# Side-chain changes in a minibinder against an LprI-like protein

The target is a lysozyme inhibitor LprI-like N-terminal domain-containing protein from Gammaproteobacteria, possibly a single domain of it. Its site combines two loops with neighbouring helices, which the 91-residue binder meets through its helices 1 and 3. All structures and effects on binding are computed, not measured, and may be mistaken.

Target sequence: MTPCGDEEPELVNNMKMKYGAVLLSSLLTTSVLATSGEIDCAKAATNYEVNHCASIELEQAQEELQRYLKTSLDLNQDDRELSQAILNAQQSWEQYYEAHCQAILTKWREGTIRTTMVLTCKTQLTKLRTHELWASFLTYVDNTSPELPEPQM

Starting binder sequence: SKEDRLDELDDVLTVATEAYLEDHGKVVDVKGASDEELSEIYKSVLSKDNPDGRQFRIFVLKRALEGNGLSIDDVKNSKNSRLSIFMRALQ

Predicted structure:
């Protein structure tokens, strides 16, 4: 794993393409939901139903992360050094996110639940990252109301 | 009512366990199981030696709790003996 910070264009582009595939997976999950009909996620019982609902949760968590990241960047757009630092940190987080959840997939590679474990890993890390962005960039040390509500964990 | 939602939770865990066992080549009537039979079924699928089955049941439980507005304390205090059997096997 290369050191964080200054991302090389070609390696970063390959990593961004992999992250693009993750985001594309969210779009594919949306397409599957549209064709799968109405599943009541409170009653999800089969492996297919559980993974369908876990995919919805991941998509929602990814949308929430993007909203909090965008707000963090927009509030600091006039401070180019800070805005770039936020982006660089996000790229490093994405590398960690993929690597960690790949380790989860490897741990569970022989299990029928491996897809569920990967989706849950990604959702949990995404929610934790969203909270970290909120706490770091969207709150104030005084009593000023945060720019966005504290994200659900 | 809360009792109805707890019975719905039991139904979800029952269906999920039957489906899981079927995916693993076993046709088991979990819905029709006696308390003793159910205890042995849940001990087997929730065993720490079977992390695949255990984690699947935990995910189903968490999702069904959220979807029915139930807490783990509601399950522990349930009059439904089948839920008590599940919780003991999860320990």
């Amino acid at each position: 794993m290369t050191p964080c910070g200054d991302e090389e264009p070609e390696l970063v582009n390959n990593m961004k393409m992999k992250y693009g595939a993750v985001l594309l997976s969210s779009l594919l999950t949306t397409s599957v939901l549209a064709t799968s009909g109405e599943i009541d996620c409170a009653k999800a019982a089969t492996n297919y139903e559980v993974n369908h609902c876990a995919s919805i949760e991941l998509e929602q968590a990814q949308e929430e992360l993007q909203r909090y990241l965008k707000t963090s960047l927009d509030l600091n757009q006039d401070d180019r050094e800070l805005s770039q630092a936020i982006l660089n940190a996000q790229q490093s987080w994405e590398q960690y996110y993929e690597a960690h959840c790949q380790a989860i997939l490897t741990k569970w590679r022989e299990g029928t639940i491996r897809t569920t474990m990967v989706l849950t890993c990604k959702t949990q890390l995404t929610k934790l990252r969203t909270h970290e962005l909120w706490a770091s960039f969207l709150t104030y040390v005084d009593n000023t109301s945060p720019e966005l509500p504290e994200p659900q964990m | 009512s809360k009792e109805d939602r707890l019975d719905e939770l039991d139904d979800v865990l029952t269906v999920a366990t039957e489906a899981y066992l079927e995916d693993h080549g076993k046709v088991v009537d979990v819905k029709g199981a006696s308390d003793e039979e159910l205890s042995e079924i849940y001990k087997s699928v929730l065993s720490k030696d079977n992390p695949d089955g255990r984690q699947f049941r935990i995910f189903v439980l968490k999702r069904a709790l959220e979807g029915n507005g139930l807490s783990i304390d509601d399950v522990k205090n349930s009059k439904n003996s089948r839920l008590s059997i599940f919780m003991r096997a999860l320990q």

Each variant modifies the best design so far, and its changes are carried forward only if it comes out ahead.

## The middle of helix 3

The first variant combines p.Phe56His and p.Phe59Ile. Binder Phe56 lies against target Thr46, Asn47, Val50 and Ile113, and Phe59 against Ile113, Thr116, Met117 and Thr120. The pair comes out ahead in the prediction and is kept. His56 hydrogen-bonds to the target's Ala45 backbone and touches Ile113, Ile59 rests on Thr116, and binder Gln55 gains contact with Ile113. Smaller side chains and a new polar contact may suit this patch, though neither change is isolated.

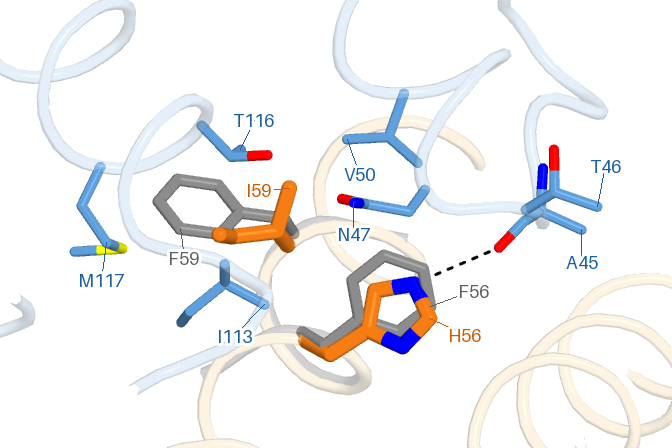
Changes p.Phe56His and p.Phe59Ile near target Ala45, Ile113 and Thr116, with old side chains gray, new ones orange and target residues blue. In every panel, a dashed line is a polar contact in that particular model; only those that persist from model to model count as bonds in the text.

## Helix 1 and the ends of helix 3

Binder Val12 touches target Lys43, and Pro51 leans on target Trp108. With p.Val12Tyr and p.Pro51Phe, the design comes out far behind in the prediction. It cannot be placed reliably on the target, perhaps because one or both rings crowd the interface.

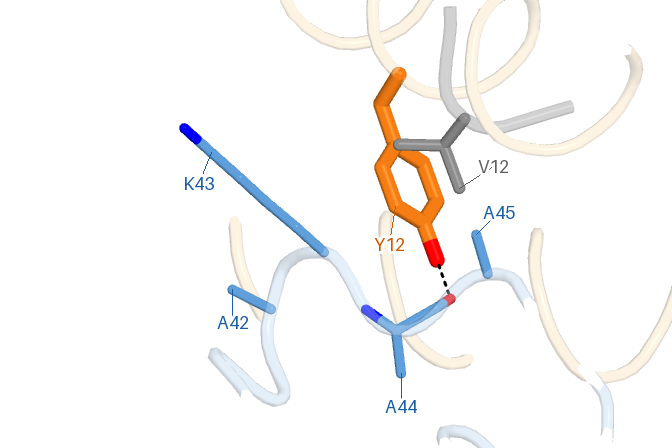
Change p.Val12Tyr beside target Lys43 and Ala45.

The single change p.Asp52Leu replaces an aspartate that touches target Gly111 and hydrogen-bonds to the Thr112 side chain and the backbone of Thr112 and Ile113. The prediction puts this variant far behind. No dependable arrangement emerges, probably because leucine's side chain cannot accept hydrogen bonds from the loop.

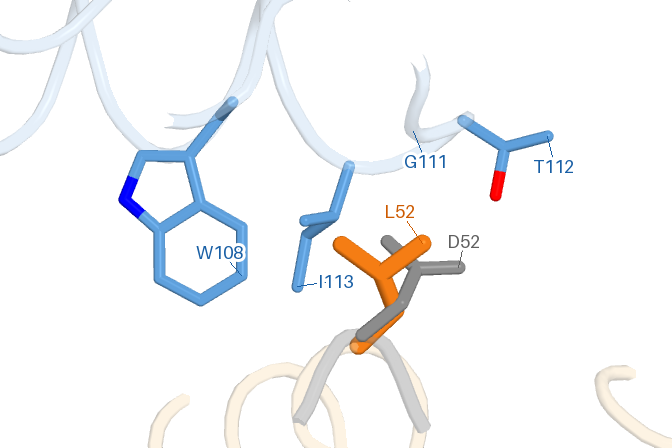
Change p.Asp52Leu at target Gly111, Thr112 and Ile113.

Next, p.Ala19Gly removes a methyl group resting on target Thr46, while p.Arg63Glu replaces an arginine that touches target Cys41 and forms a salt bridge with Glu57. This variant comes out far behind, with no trustworthy model of the complex. Glutamate may repel Glu57, and glycine may loosen helix 1.

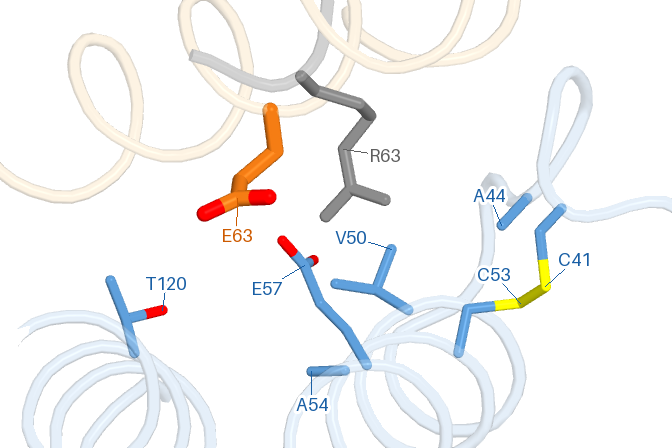
Change p.Arg63Glu near target Cys41, Cys53 and Glu57.

Changes p.Pro51Ile and p.Arg63Pro again alter the binder's partners for target Trp108 and for Cys41 and Glu57. Together they fall far behind in the prediction, leaving the binder's placement uncertain. Proline at 63 cannot form the salt bridge and may distort helix 3, but Ile51 could also contribute.

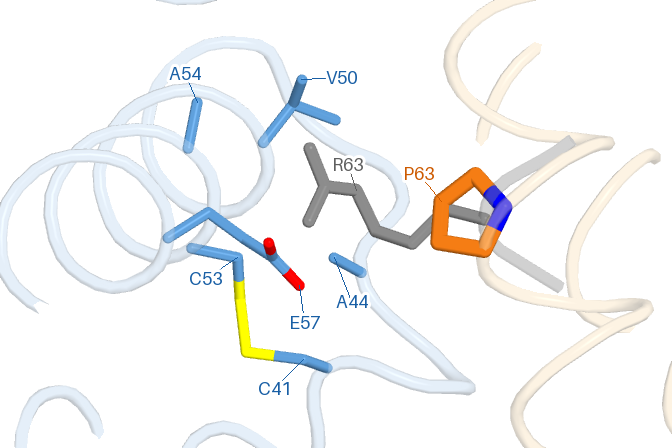
Change p.Arg63Pro facing target Cys41 and Glu57.

## Around target Lys43

Binder Ala64 only grazes target Ala42. The variant p.Ala64Tyr comes out ahead in the prediction and becomes the best design so far. Tyr64 lies against target Lys43, and binder Val60 now meets target Ala45. The ring probably helps by covering lysine surface that alanine cannot reach.

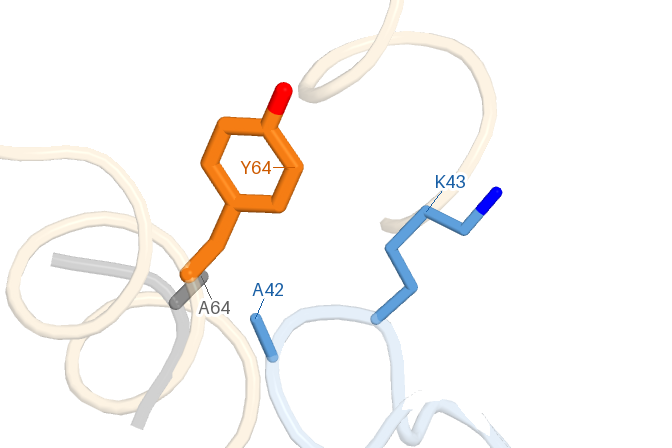
Change p.Ala64Tyr beside target Ala42 and Lys43.

The next variant pairs p.Val15Arg with p.Arg57Leu. Binder Val15 touches target Ala45, whereas Arg57 has no lasting target contact. The design comes out far ahead, and both changes are carried forward. Arg15 retains the Ala45 contact, hydrogen-bonds to the target's Lys43 backbone and forms a salt bridge with Glu49. Binder Arg63 gains contact with target Cys53, while Asp52 loses its packing against target Thr112. The new polar contacts of Arg15 are a plausible cause, although Leu57, still without a steady target partner, could act through the binder's fold.

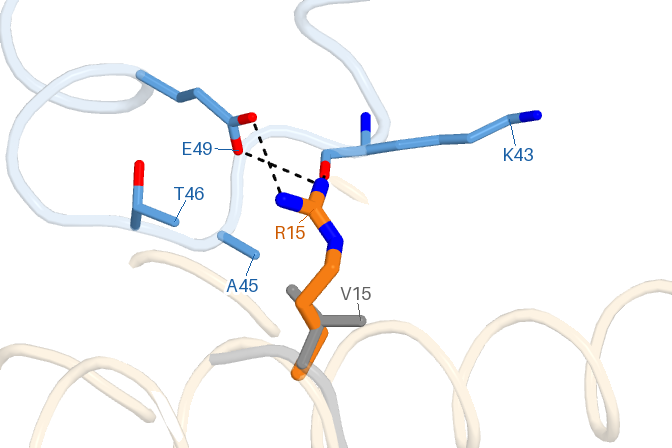
Change p.Val15Arg near target Lys43, Ala45 and Glu49.

## The target loops at Ala45 and Thr112

Changes p.Arg15Lys and p.Asp52Glu preserve charge in the residues that engage target Lys43, Ala45 and Glu49, and the Gly111 to Ile113 stretch, respectively. The variant comes out behind in the prediction. Lys15 keeps the salt bridge but loses the Lys43 backbone bond, and Glu52 bonds to the Gly111 backbone instead of Thr112 and Ile113. Side-chain geometry thus seems to matter beyond charge.

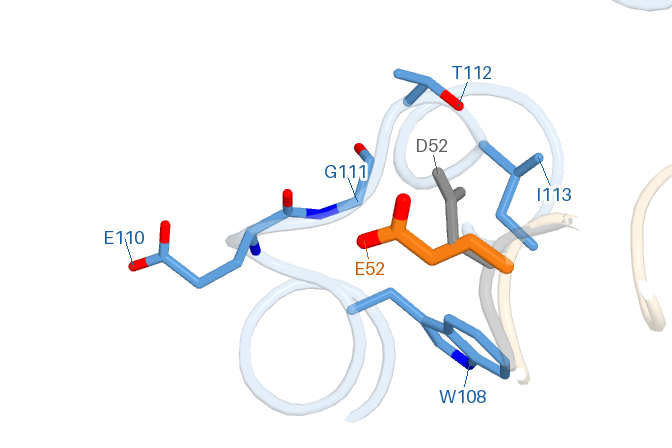
Change p.Asp52Glu beside target Gly111, Thr112 and Ile113.

In another variant, p.Asp52Met replaces the same loop-bonding aspartate, and p.Gln55Trp replaces a glutamine lying against target Trp108, Ile113 and Met117. The predicted result is far behind. Met52 touches Gly111 and Ile113 without hydrogen bonds, while Trp55 meets target Pro9, Trp108 and Met117. The lost bonds, the bulky indole or both may be responsible.

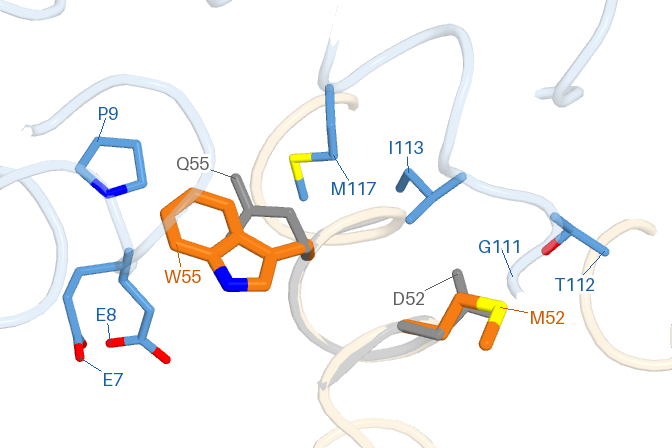
Changes p.Asp52Met and p.Gln55Trp near target Pro9, Gly111 and Met117, with the old binder laid onto the new pose.

Binder Val27 sits in a loop with no persistent target contact, while His56 bonds to the target's Ala45 backbone and touches Asn47 and Ile113. Combining p.Val27Thr with p.His56Phe puts the design behind in the prediction. Phe56 regains contact with target Thr46 and Val50 but lacks the hydrogen bond. This suggests that histidine's small polar ring fits better, although an effect of Thr27 is not excluded.

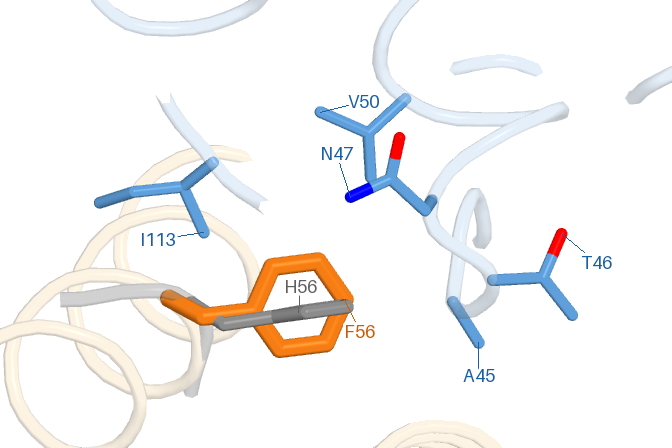
Change p.His56Phe among target Ala45, Asn47, Val50 and Ile113.

With p.His56Ile and p.Ile59Val, that histidine changes alongside an isoleucine touching target Ile113 and Thr116. This pair comes out behind. Ile56 meets target Thr112 and Ile113 without bonding to Ala45, and Val59 reaches only Thr116. Binder His24 also loses target Thr112, Arg63 loses Cys53, and Tyr64 loses a backbone hydrogen bond with Ala42, suggesting a wider loosening of the fit.

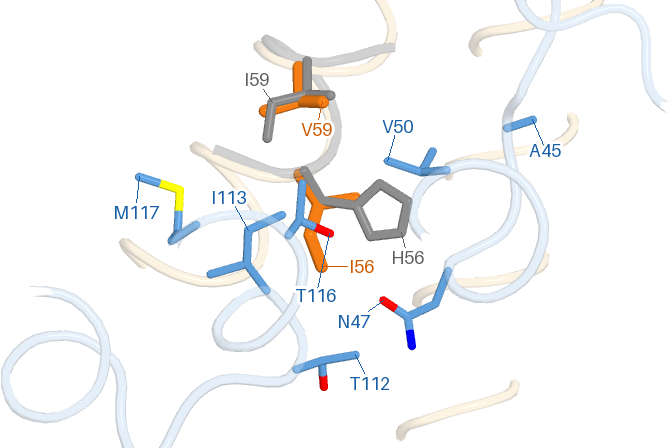
Changes p.His56Ile and p.Ile59Val near target Ala45, Ile113 and Thr116.

On its own, p.Asp52Ile removes the carboxylate that bonds to target Thr112 and Ile113. The prediction places it behind the best design so far. Ile52 touches target Trp108, Gly111 and Ile113, while binder Ile59 loses Ile113 and Arg63 loses Cys53. Nonpolar contact apparently cannot replace the hydrogen bonds, though the contacts do not explain why leucine costs more.

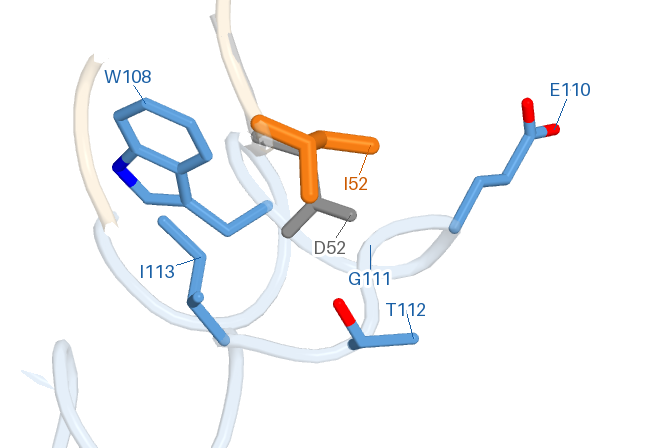
Change p.Asp52Ile beside target Trp108, Gly111 and Ile113.

## The central face, from target Ala45 to Thr120

Binder Ile59 rests on target Ile113 and Thr116, and its neighbour Val60 on target Ala45. The variant with p.Ile59Leu and p.Val60Tyr comes out far behind in the prediction. Leu59 adds target Met117, while Tyr60 spreads over Ala45, Thr46 and Val50 and hydrogen-bonds to Asn47. However, binder Glu8 loses its salt bridge with target Lys43, His24 loses Thr112, and Pro51 loses Trp108. Extra central bulk may shift the binder at the expense of its outer contacts.

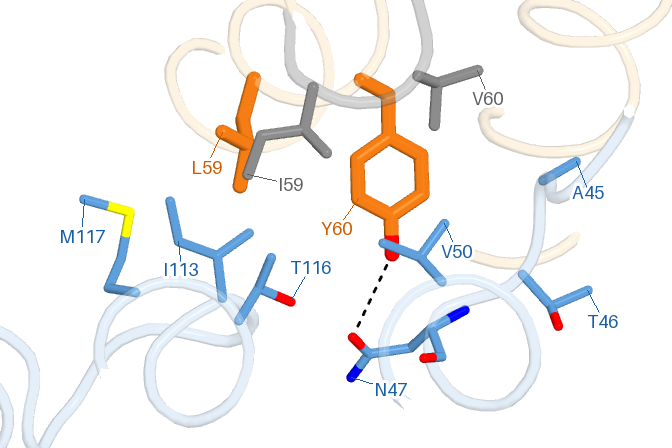
Changes p.Ile59Leu and p.Val60Tyr near target Asn47, Val50, Ile113 and Met117.

Changes p.Val12Leu and p.Ile59Phe enlarge the residues touching target Lys43 and the Ile113 and Thr116 patch, respectively. The design comes out behind. Leu12 adds target Ala45 and Phe59 adds Met117 and Thr120, but the backbone bond between binder Tyr64 and target Ala42 disappears. Larger side chains may again disturb how the binder sits.

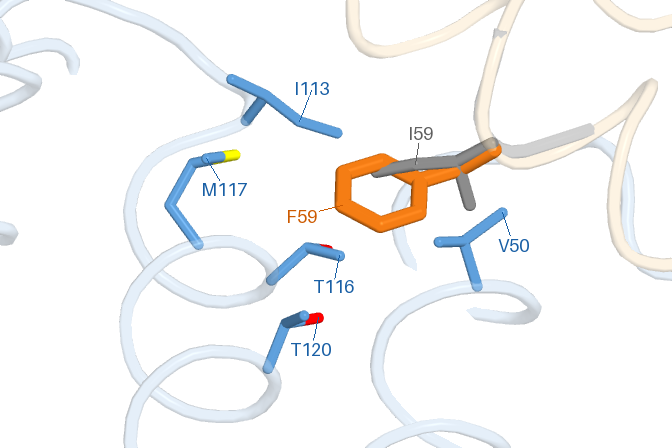
Change p.Ile59Phe near target Thr116, Met117 and Thr120, with the old binder laid onto the new pose.

Both p.Ala16Met and p.His56Lys alter partners of target Ala45, which Ala16 touches and His56 hydrogen-bonds to. In the prediction, they come out far behind. Met16 still meets only Ala45, and Lys56 bonds to target Thr112 instead. Binder Arg15 loses its packing on Ala45, His24 on Thr112, and Gln55 on Met117. Crowding by methionine or the redirected hydrogen bond could account for the decline.

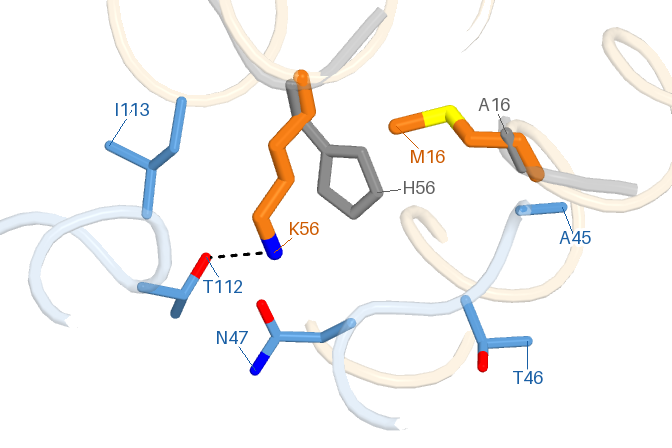
Changes p.Ala16Met and p.His56Lys near target Ala45, Thr112 and Ile113.

The pairing of p.Arg15Lys with p.His56Tyr replaces residues that bond to the target backbone at Lys43 and Ala45, respectively. It comes out behind in the prediction. Lys15 again keeps the Glu49 salt bridge without the Lys43 bond, while Tyr56 bonds to the backbone of both Ala45 and Asn47. Reaching Ala45 is evidently not enough, and the cost may lie in losing arginine or in tyrosine's size.

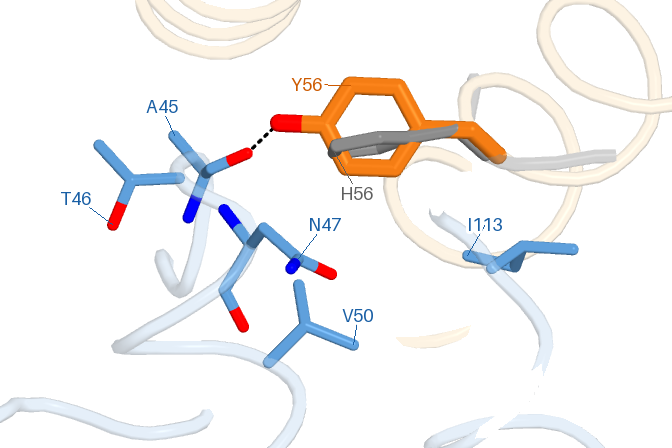
Change p.His56Tyr beside target Ala45, Thr46, Asn47 and Ile113.

## The whole interface

The best design overall carries p.Val15Arg, p.Phe56His, p.Arg57Leu, p.Phe59Ile and p.Ala64Tyr. It comes out far ahead of the start in the prediction, with a confidently modelled interface.

Final binder sequence: SKEDRLDELDDVLTRATEAYLEDHGKVVDVKGASDEELSEIYKSVLSKDNPDGRQHLIIVLKRYLEGNGLSIDDVKNSKNSRLSIFMRALQ

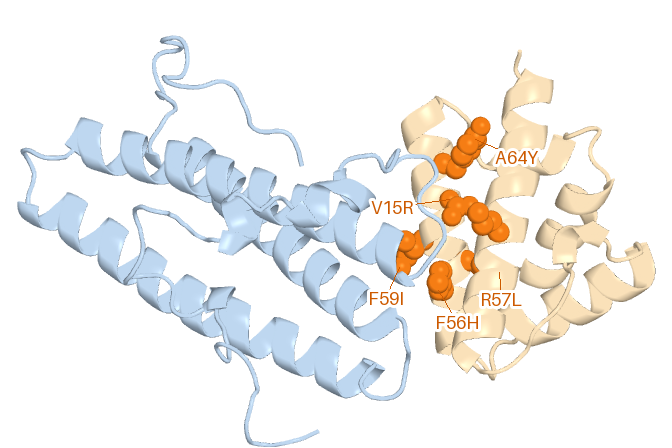
The final complex, with the target pale blue, the binder pale orange and side chains that differ from the start as orange spheres.

The predictions favor a binder that hydrogen-bonds to the target's loop backbone. The clearest case is aspartate at 52, facing target Thr112 and Ile113. Paired changes also support arginine at 15 for target Lys43 and Glu49, histidine at 56 for Ala45, and arginine at 63 opposite Glu57. For packing, they favor tyrosine at 64 against target Lys43 and, less certainly, medium-sized isoleucine at 59 against Ile113 and Thr116.

They disfavor nonpolar residues at binder position 52 and, on the evidence of combined changes, glutamate at 52, lysine at 15, glutamate or proline at 63, and extra bulk at 12, 16, 51, 55, 59 and 60. Added central contact is not expected to improve binding when it displaces the contacts around the rim.